Scientist: The target is a GrpB family protein from Bacillota: MHTKHIEIENYDPKWLFNFNKIKNILVAKLDGFVLDIEHVGSTAVVGLCAKPILDIDVVIKDYSNFDLIKRKLSKLGYTCEGDLGIPDRFAFCYDESKSKLFRHHLYVCPVFF

The starting antibody Fv is: VH: EVQLQESGPSLVKPSQTLSLTCSVTGDSISRGGFSWIRKFPGNKLEYMGYIGRLGRTLYHPSLKSRISITRDTSKNQHYLQLSSVTTEDTATYYCANRGFRYWGEGTLVTVSA VL: DIVLTQSPATLSVTPGDSVSLSCRASQSIGSILHWYQQKSHESPRLLIKYASTLLSGIPSRFSGSGSGTDFTLSINSVETEDFGMYFCQQIYTSPPTFGGGTKLEIK

Modelled complex:
Amino acid sequence: MHTKHIEIENYDPKWLFNFNKIKNILVAKLDGFVLDIEHVGSTAVVGLCAKPILDIDVVIKDYSNFDLIKRKLSKLGYTCEGDLGIPDRFAFCYDESKSKLFRHHLYVCPVFF
Amino acid sequence: EVQLQESGPSLVKPSQTLSLTCSVTGDSISRGGFSWIRKFPGNKLEYMGYIGRLGRTLYHPSLKSRISITRDTSKNQHYLQLSSVTTEDTATYYCANRGFRYWGEGTLVTVSA
Amino acid sequence: DIVLTQSPATLSVTPGDSVSLSCRASQSIGSILHWYQQKSHESPRLLIKYASTLLSGIPSRFSGSGSGTDFTLSINSVETEDFGMYFCQQIYTSPPTFGGGTKLEIK
């Protein structure tokens, strides 16, 4: 377990590179269920200072296959944290002990929400 | 902020293919998916379909046999094609982001002999 | 598809009146309903998300309420710039659908 004492940094082009690595893994794992993988938040804006934590949206058609999606994500080290009272997405935490992926928050959301 | 602009012919003959372009500009244009919506005479709005950056689409079932949405990421454009048009396809066509916050100005397409 | 029925079709009022616009869904959609304004020659403008959440920059005289099948958009003290079309939209299920609209016009 680690703390979230992470400082704002100048924009780093490696954020886009690391997003693309994660995107490719997610697309492969969730093949057939994903409509899009979006890089969002401050790290997605070129030139903007941000904490070096990526925010990633997994865009799905709807929640009809959500249990299967959760199972597939758990095999990559993600655990569902629930919707946190917000209907337009479910948050997932990432266990760094199971993977060497760049630090990120993952959300699963229906395409129209 | 995101700006969207529709373009294409304003007049199309029955049985032909309607083809429109949505040009996208702004800081977040490379990060998300877009939709097409049309408004018929008489103020009826109809959702048509979606395309994301992965190239994956979701179409309204009633249009599925006639609609094709594609994109060119190098030009920041996405395209609507609707085949075998009739006068009932006369409408103002809009593109929008997937959350419907940002809309283009719309372009009127008349289908007439 | 989920059908949204808006009533009345036309609402004629004098500036300063307070009004309510109705949207009824053919099945329960929770609170997953948006409201739009569309003035002549303009694109739709998103006013309210999720039945009651007013978007930034929208005047506080607008409010939304309801859940399940019955939803209301309220305008307290209509101003001259408020005249135009109002649409509800559900995004609870695919495909998203819109109501037929209510025209708010000057009496």

Every structure and outcome here is predicted; none is measured.

Numbering each chain sequentially, what does heavy Arg31→Gln + Leu54→Asn + Phe100→Trp + light Pro96→Trp do?

Colleague: Computed binding goes down. The antibody sits differently, heavy 54 leaves target Val27 and Asp36, and heavy 31 loses its hydrogen bond to target Ala44. Neither tryptophan keeps its predecessor's contact with target Phe112, perhaps because of its bulk.

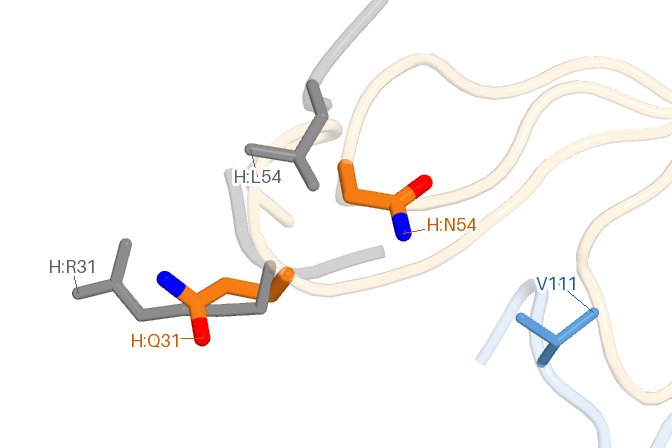
Heavy Leu54→Asn + Arg31→Gln with target Val111, the old binder overlaid on the new pose; old side chains are gray, new ones orange and target residues blue. Only one of the repeated predictions is pictured each time, with dashes for its possible hydrogen bonds; some don't hold up in repeat predictions, and the text doesn't count them.

Scientist: And heavy Arg56→Ala + light Pro96→Ala?

Colleague: The modelled interaction gets much weaker. Heavy Ala56 retains target Leu35 but loses the packing and hydrogen bond with target Val34. Light Ala96 still meets target Phe112, though losing proline may loosen its loop.

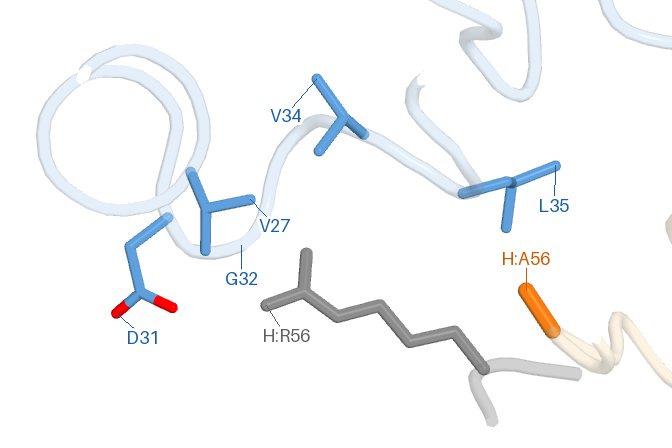
Heavy Arg56→Ala with target Val34 and Leu35.

Scientist: What about heavy Tyr50→Arg + Gly52→Ser + Leu54→Arg + light Ser94→Gly?

Colleague: That variant comes out behind in the prediction. In a changed pose, heavy Arg54 forms a salt bridge with target Glu38, but heavy 50 trades target Leu35 and Val111 for Phe112. The charge pair apparently cannot offset the rearranged CDR-H2 packing.

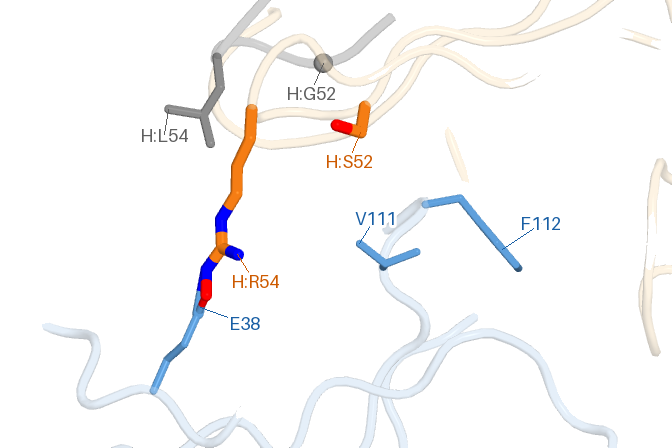
Heavy Leu54→Arg + Gly52→Ser, superimposed in the new pose, with target Glu38, Val111 and Phe112.

Scientist: How does heavy Leu58→Met + Phe100→Leu fare?

Colleague: It is predicted to impair binding severely. Heavy Met58 adds target Val111, but heavy 100, in CDR-H3, lets go of target Phe112, and light Ile32 loses target Phe113. These aromatic residues may matter more than the added contact.

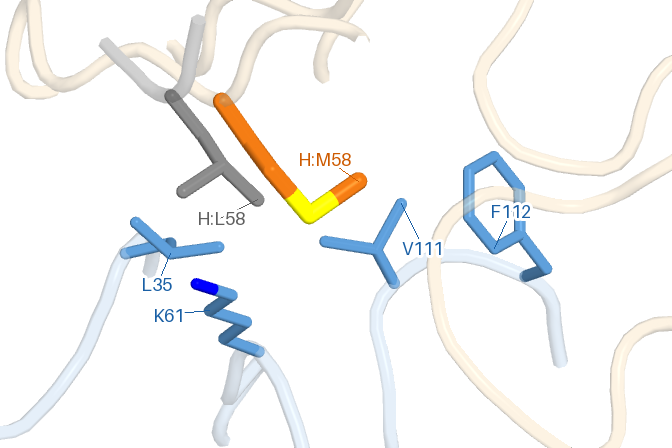
Heavy Leu58→Met with target Lys61, Val111 and Phe112.

Scientist: And heavy Leu54→Val + Phe100→Tyr?

Colleague: Computed binding drops sharply. Heavy 54 moves from target Val27 and Asp36 to Glu38, while heavy Tyr100 only grazes target Phe112. New light-chain contacts with target Tyr63 apparently do not compensate.

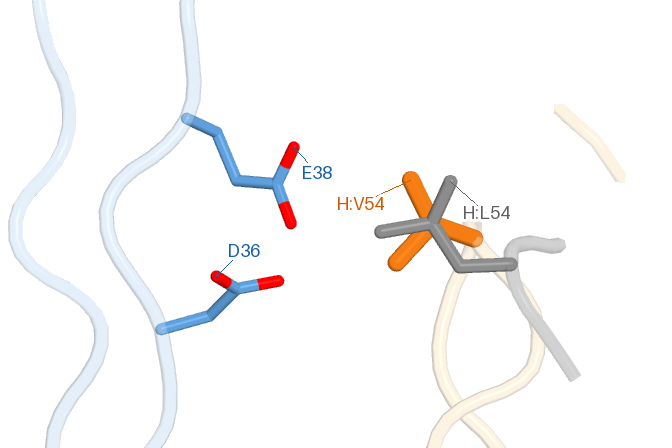
Heavy Leu54→Val, superimposed in the new pose, with target Asp36 and Glu38.

Scientist: What happens with heavy Tyr50→Trp + Leu54→Phe?

Colleague: The modelled interaction gets weaker. Heavy Trp50 adds target Val59, but heavy 54 again leaves target Val27. Heavy Arg53 exchanges its backbone hydrogen bond to target Asp36 for a salt bridge with Glu38, suggesting the larger rings displace CDR-H2.

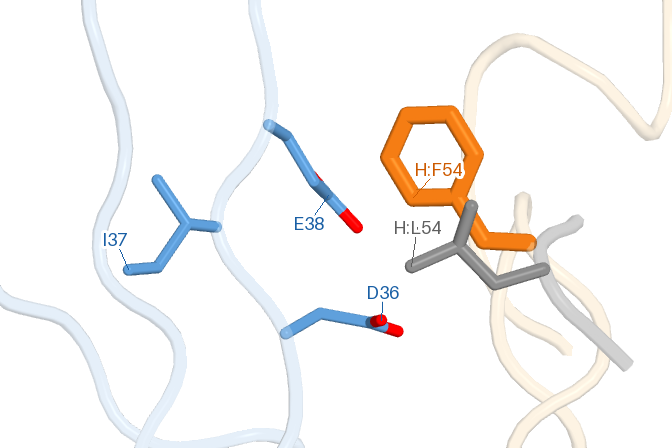
Heavy Leu54→Phe, superimposed in the new pose, with target Asp36, Ile37 and Glu38.

Scientist: And heavy Arg98→Lys + light Pro96→Gln?

Colleague: It falls far behind in the prediction, with no reliable placement on the target. In the parent sequence, heavy Arg98 pairs with target Glu38, lies against Val59 and Val111, and hydrogen-bonds to the latter's backbone. Lysine keeps the charge but may not manage all those jobs; the glutamine could also be responsible.

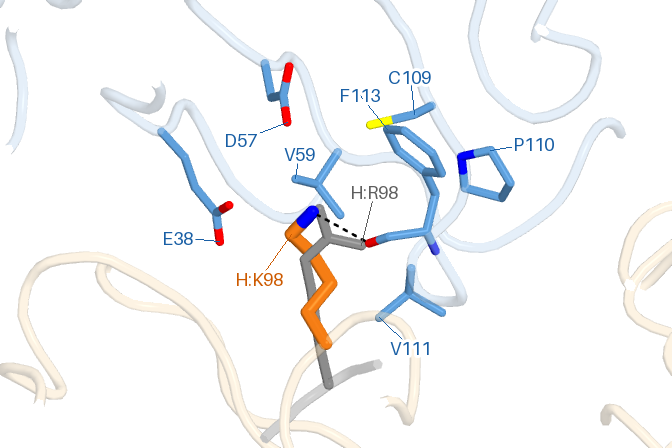
Heavy Arg98→Lys with target Glu38, Val59 and Val111.

Scientist: What about heavy Arg31→Gly + Gly33→Lys + Leu54→Ile + Leu58→Phe?

Colleague: These are predicted to diminish binding greatly. The pose shifts, heavy 58 loses target Lys61 and Phe112, and CDR-H2 loses hydrogen bonds to target Val34 and Asp36. Heavy Gly33 sits near target Asp36 and Glu38, where lysine may lack room despite its suitable charge.

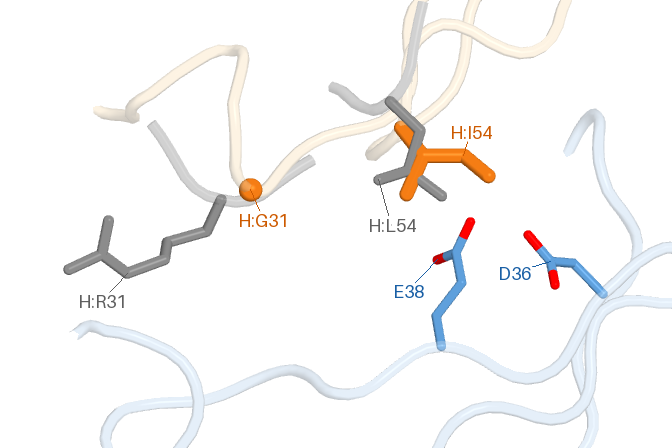
Heavy Leu54→Ile + Arg31→Gly, superimposed in the new pose, with target Asp36 and Glu38.

Scientist: And heavy Arg53→Tyr + Leu54→Pro?

Colleague: Computed binding goes down steeply. Heavy Tyr53 gains contacts with target Lys23 and Leu35, yet heavy Pro54 makes no lasting contact. Losing leucine's packing, or constraining the loop with proline, plausibly outweighs the gain.

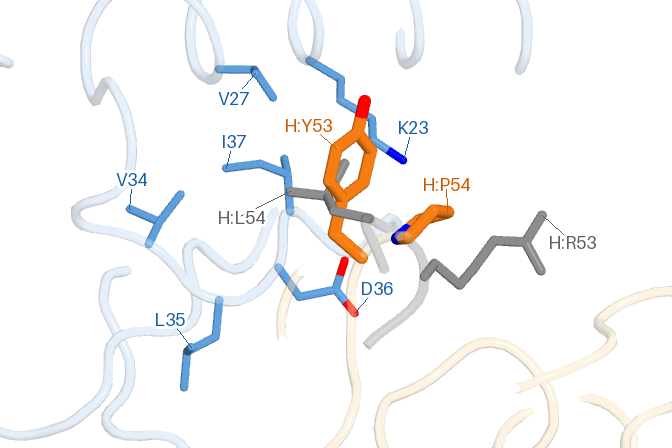
Heavy Arg53→Tyr + Leu54→Pro with target Lys23, Val27, Leu35 and Asp36.

Scientist: How does heavy Arg31→Lys + Gly32→Ala compare?

Colleague: It is predicted to impair binding. Heavy Lys31 preserves the hydrogen bond to target Ala44, and heavy Ala32 only brushes the surface, so these contacts explain little. Heavy Arg53 now approaches target Lys23, possibly causing charge repulsion.

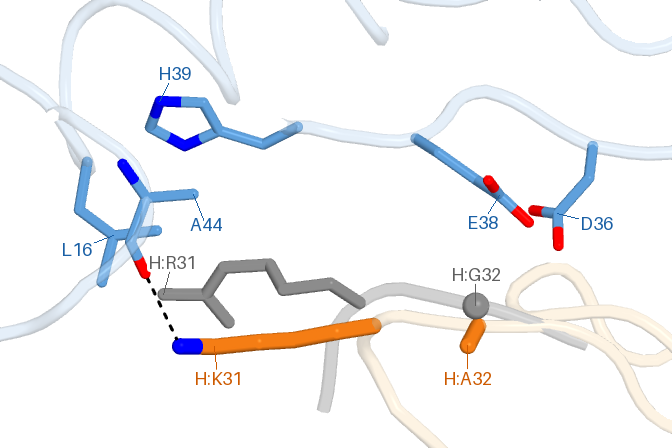
Heavy Arg31→Lys + Gly32→Ala with target Asp36, Glu38 and Ala44.

Scientist: And heavy Arg31→Gly + Leu58→Glu?

Colleague: The prediction puts it behind. Heavy 31 loses its bond to target Ala44. Heavy Glu58 rests against target Leu35 and Lys61 but leaves Phe112, and no salt bridge appears to repay placing a charge there.

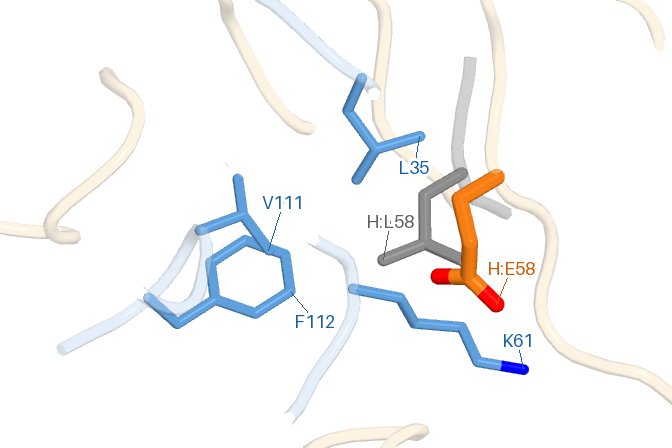
Heavy Leu58→Glu with target Leu35, Lys61 and Phe112.

Scientist: What about heavy Tyr50→Phe + Arg56→Phe + Arg98→His + light Pro96→Trp?

Colleague: The modelled interaction gets far weaker, and the pose is too uncertain to assign contacts. Histidine, shorter and mostly neutral, probably cannot replace heavy Arg98's salt bridge to target Glu38, but any of the four substitutions could contribute.

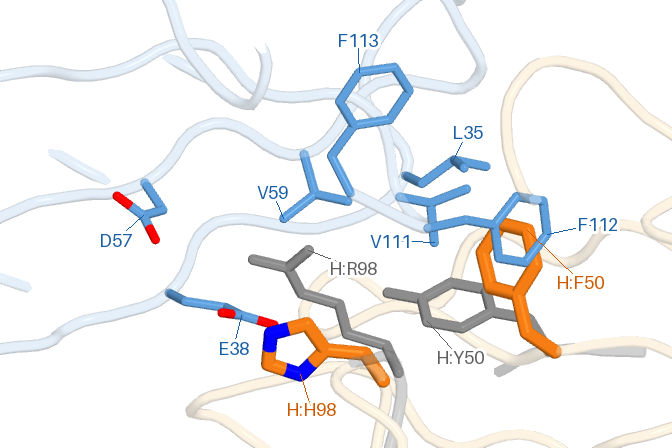
Heavy Arg98→His + Tyr50→Phe, overlaid on the parent's pose, with target Leu35, Glu38 and Val111.

Scientist: And heavy Arg56→Ile + light Ser31→Ile?

Colleague: Computed binding goes up, and this becomes the parent sequence. Heavy Ile56 keeps target Leu35 and loses Val34, as alanine did, while light Ile31, like the serine, makes no consistent contact. Isoleucine may cover the leucine better than alanine, but the contacts do not explain the gain.

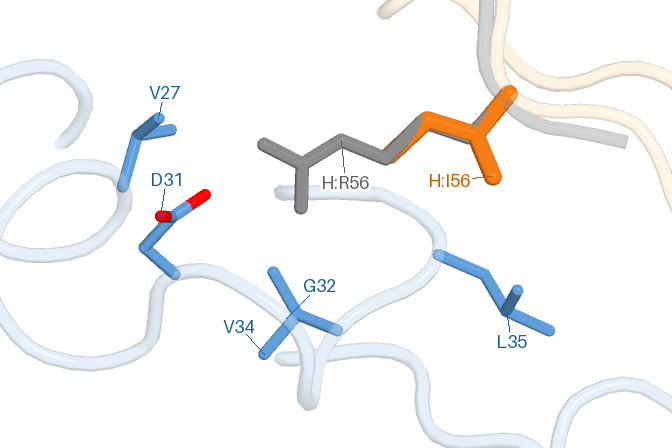
Heavy Arg56→Ile with target Val34 and Leu35.

Scientist: What does heavy Gly52→Ser + Arg53→Ser do?

Colleague: The pair is predicted to boost binding and is carried forward. Heavy 52, previously just brushing target Asp36, now rests against it and hydrogen-bonds to target Leu35's backbone. Heavy Ser53 keeps its backbone bond to target Asp36 and adds hydrogen bonds to Asp36 and Lys23, though heavy Leu54 loses a backbone bond to that aspartate. Small hydroxyl side chains seem to suit this strand, and removing a positive charge near the lysine may help.

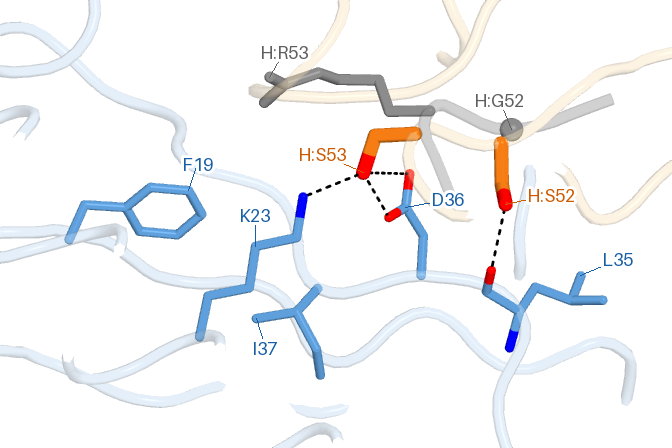
Heavy Gly52→Ser + Arg53→Ser with target Lys23, Leu35 and Asp36.

Scientist: And heavy Arg31→Leu + Gly32→His + light Ile32→Lys + Ile91→Thr?

Colleague: The modelled interaction gets stronger, so all four join the parent sequence. Heavy 31 trades hydrogen bonds with target His39 and Ala44 for hydrophobic contact with Leu16. Where glycine hardly touched, heavy His32 lies against target Glu38 and bonds to His39's backbone; heavy Gly33's backbone now bonds to that glutamate. Light 32 turns a glancing contact with target Asp88 into a salt bridge, and light Thr91 retains target Phe112. No substitution can be credited alone.

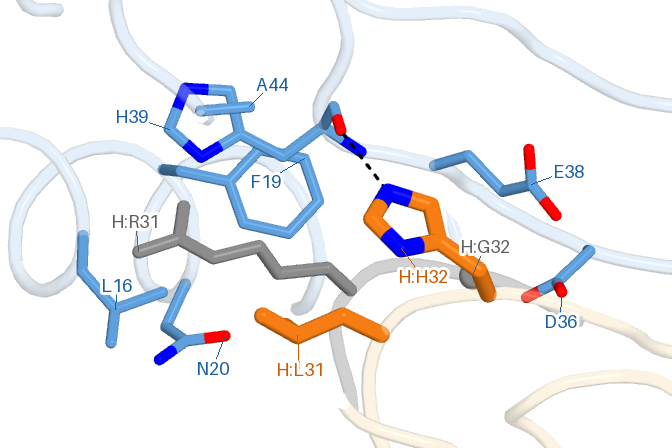
Heavy Arg31→Leu + Gly32→His with target Leu16, Glu38 and His39.

Scientist: What about heavy Gly33→Arg + Ser52→Arg + Leu54→Phe + light Tyr50→Phe?

Colleague: It is predicted to diminish binding drastically, and no dependable pose emerges. The arginines may crowd the target strand where the parent's small residues bond to Leu35 and Glu38. Light Phe50 also lacks the hydroxyl for tyrosine's hydrogen bond to target Asp88.

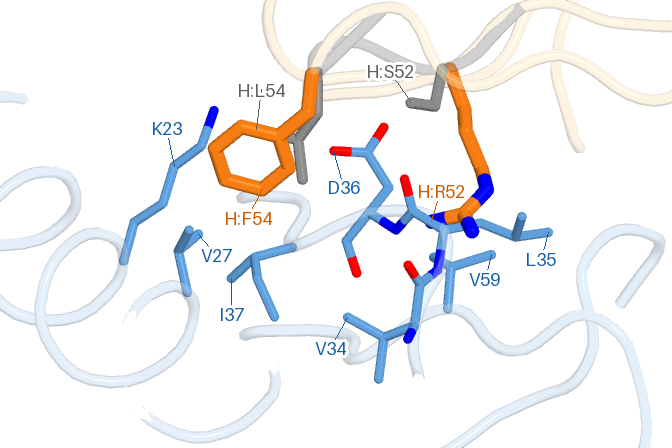
Heavy Ser52→Arg + Leu54→Phe, overlaid on the parent's pose, with target Val27, Leu35 and Asp36.

Scientist: Which sequence is best overall?

Colleague: The one with heavy Arg31→Leu + Gly32→His + Gly52→Ser + Arg53→Ser + Arg56→Ile and light Ser31→Ile + Ile32→Lys + Ile91→Thr. It has a confidently modelled interface and comes out far ahead of the start in the prediction: VH: EVQLQESGPSLVKPSQTLSLTCSVTGDSISLHGFSWIRKFPGNKLEYMGYISSLGITLYHPSLKSRISITRDTSKNQHYLQLSSVTTEDTATYYCANRGFRYWGEGTLVTVSA VL: DIVLTQSPATLSVTPGDSVSLSCRASQSIGIKLHWYQQKSHESPRLLIKYASTLLSGIPSRFSGSGSGTDFTLSINSVETEDFGMYFCQQTYTSPPTFGGGTKLEIK

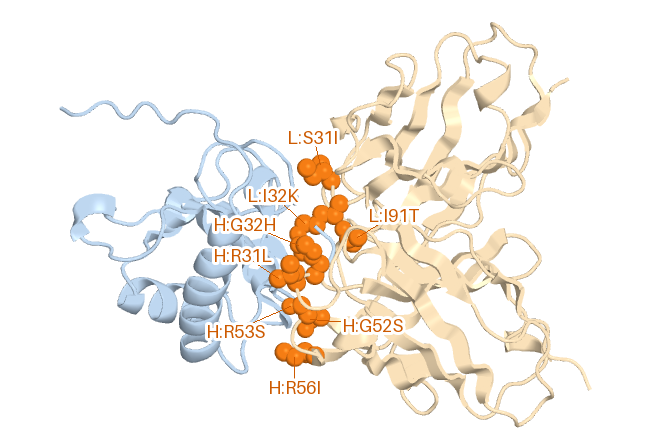
The whole final complex, with the target pale blue, the binder pale orange and side chains that differ from the start as orange spheres.

Scientist: So what does this target want from a binder?

Colleague: The predictions favor hydrogen bonds along the target strand from Leu35 to His39, made by heavy His32 and the small heavy Gly33, Ser52 and Ser53. Hydrophobic packing surrounds them: heavy Leu31 on target Leu16, heavy Leu54 on target Val27, and heavy Tyr50, Ile56 and Leu58 on target Leu35.

They also favor well-placed positive charges, with heavy Arg98 pairing with target Glu38 and Asp57, and light Lys32 with target Asp88 beside light Tyr50. Target Phe112 is enclosed by heavy Tyr47 and Phe100 and light Thr91 and Pro96.

They disfavor long, charged side chains at heavy 33 and 52, and every variant replacing heavy Leu54, Leu58, Arg98, Phe100 or light Pro96 comes out behind in the prediction. Since substitutions always come in groups, each position's preference remains an inference.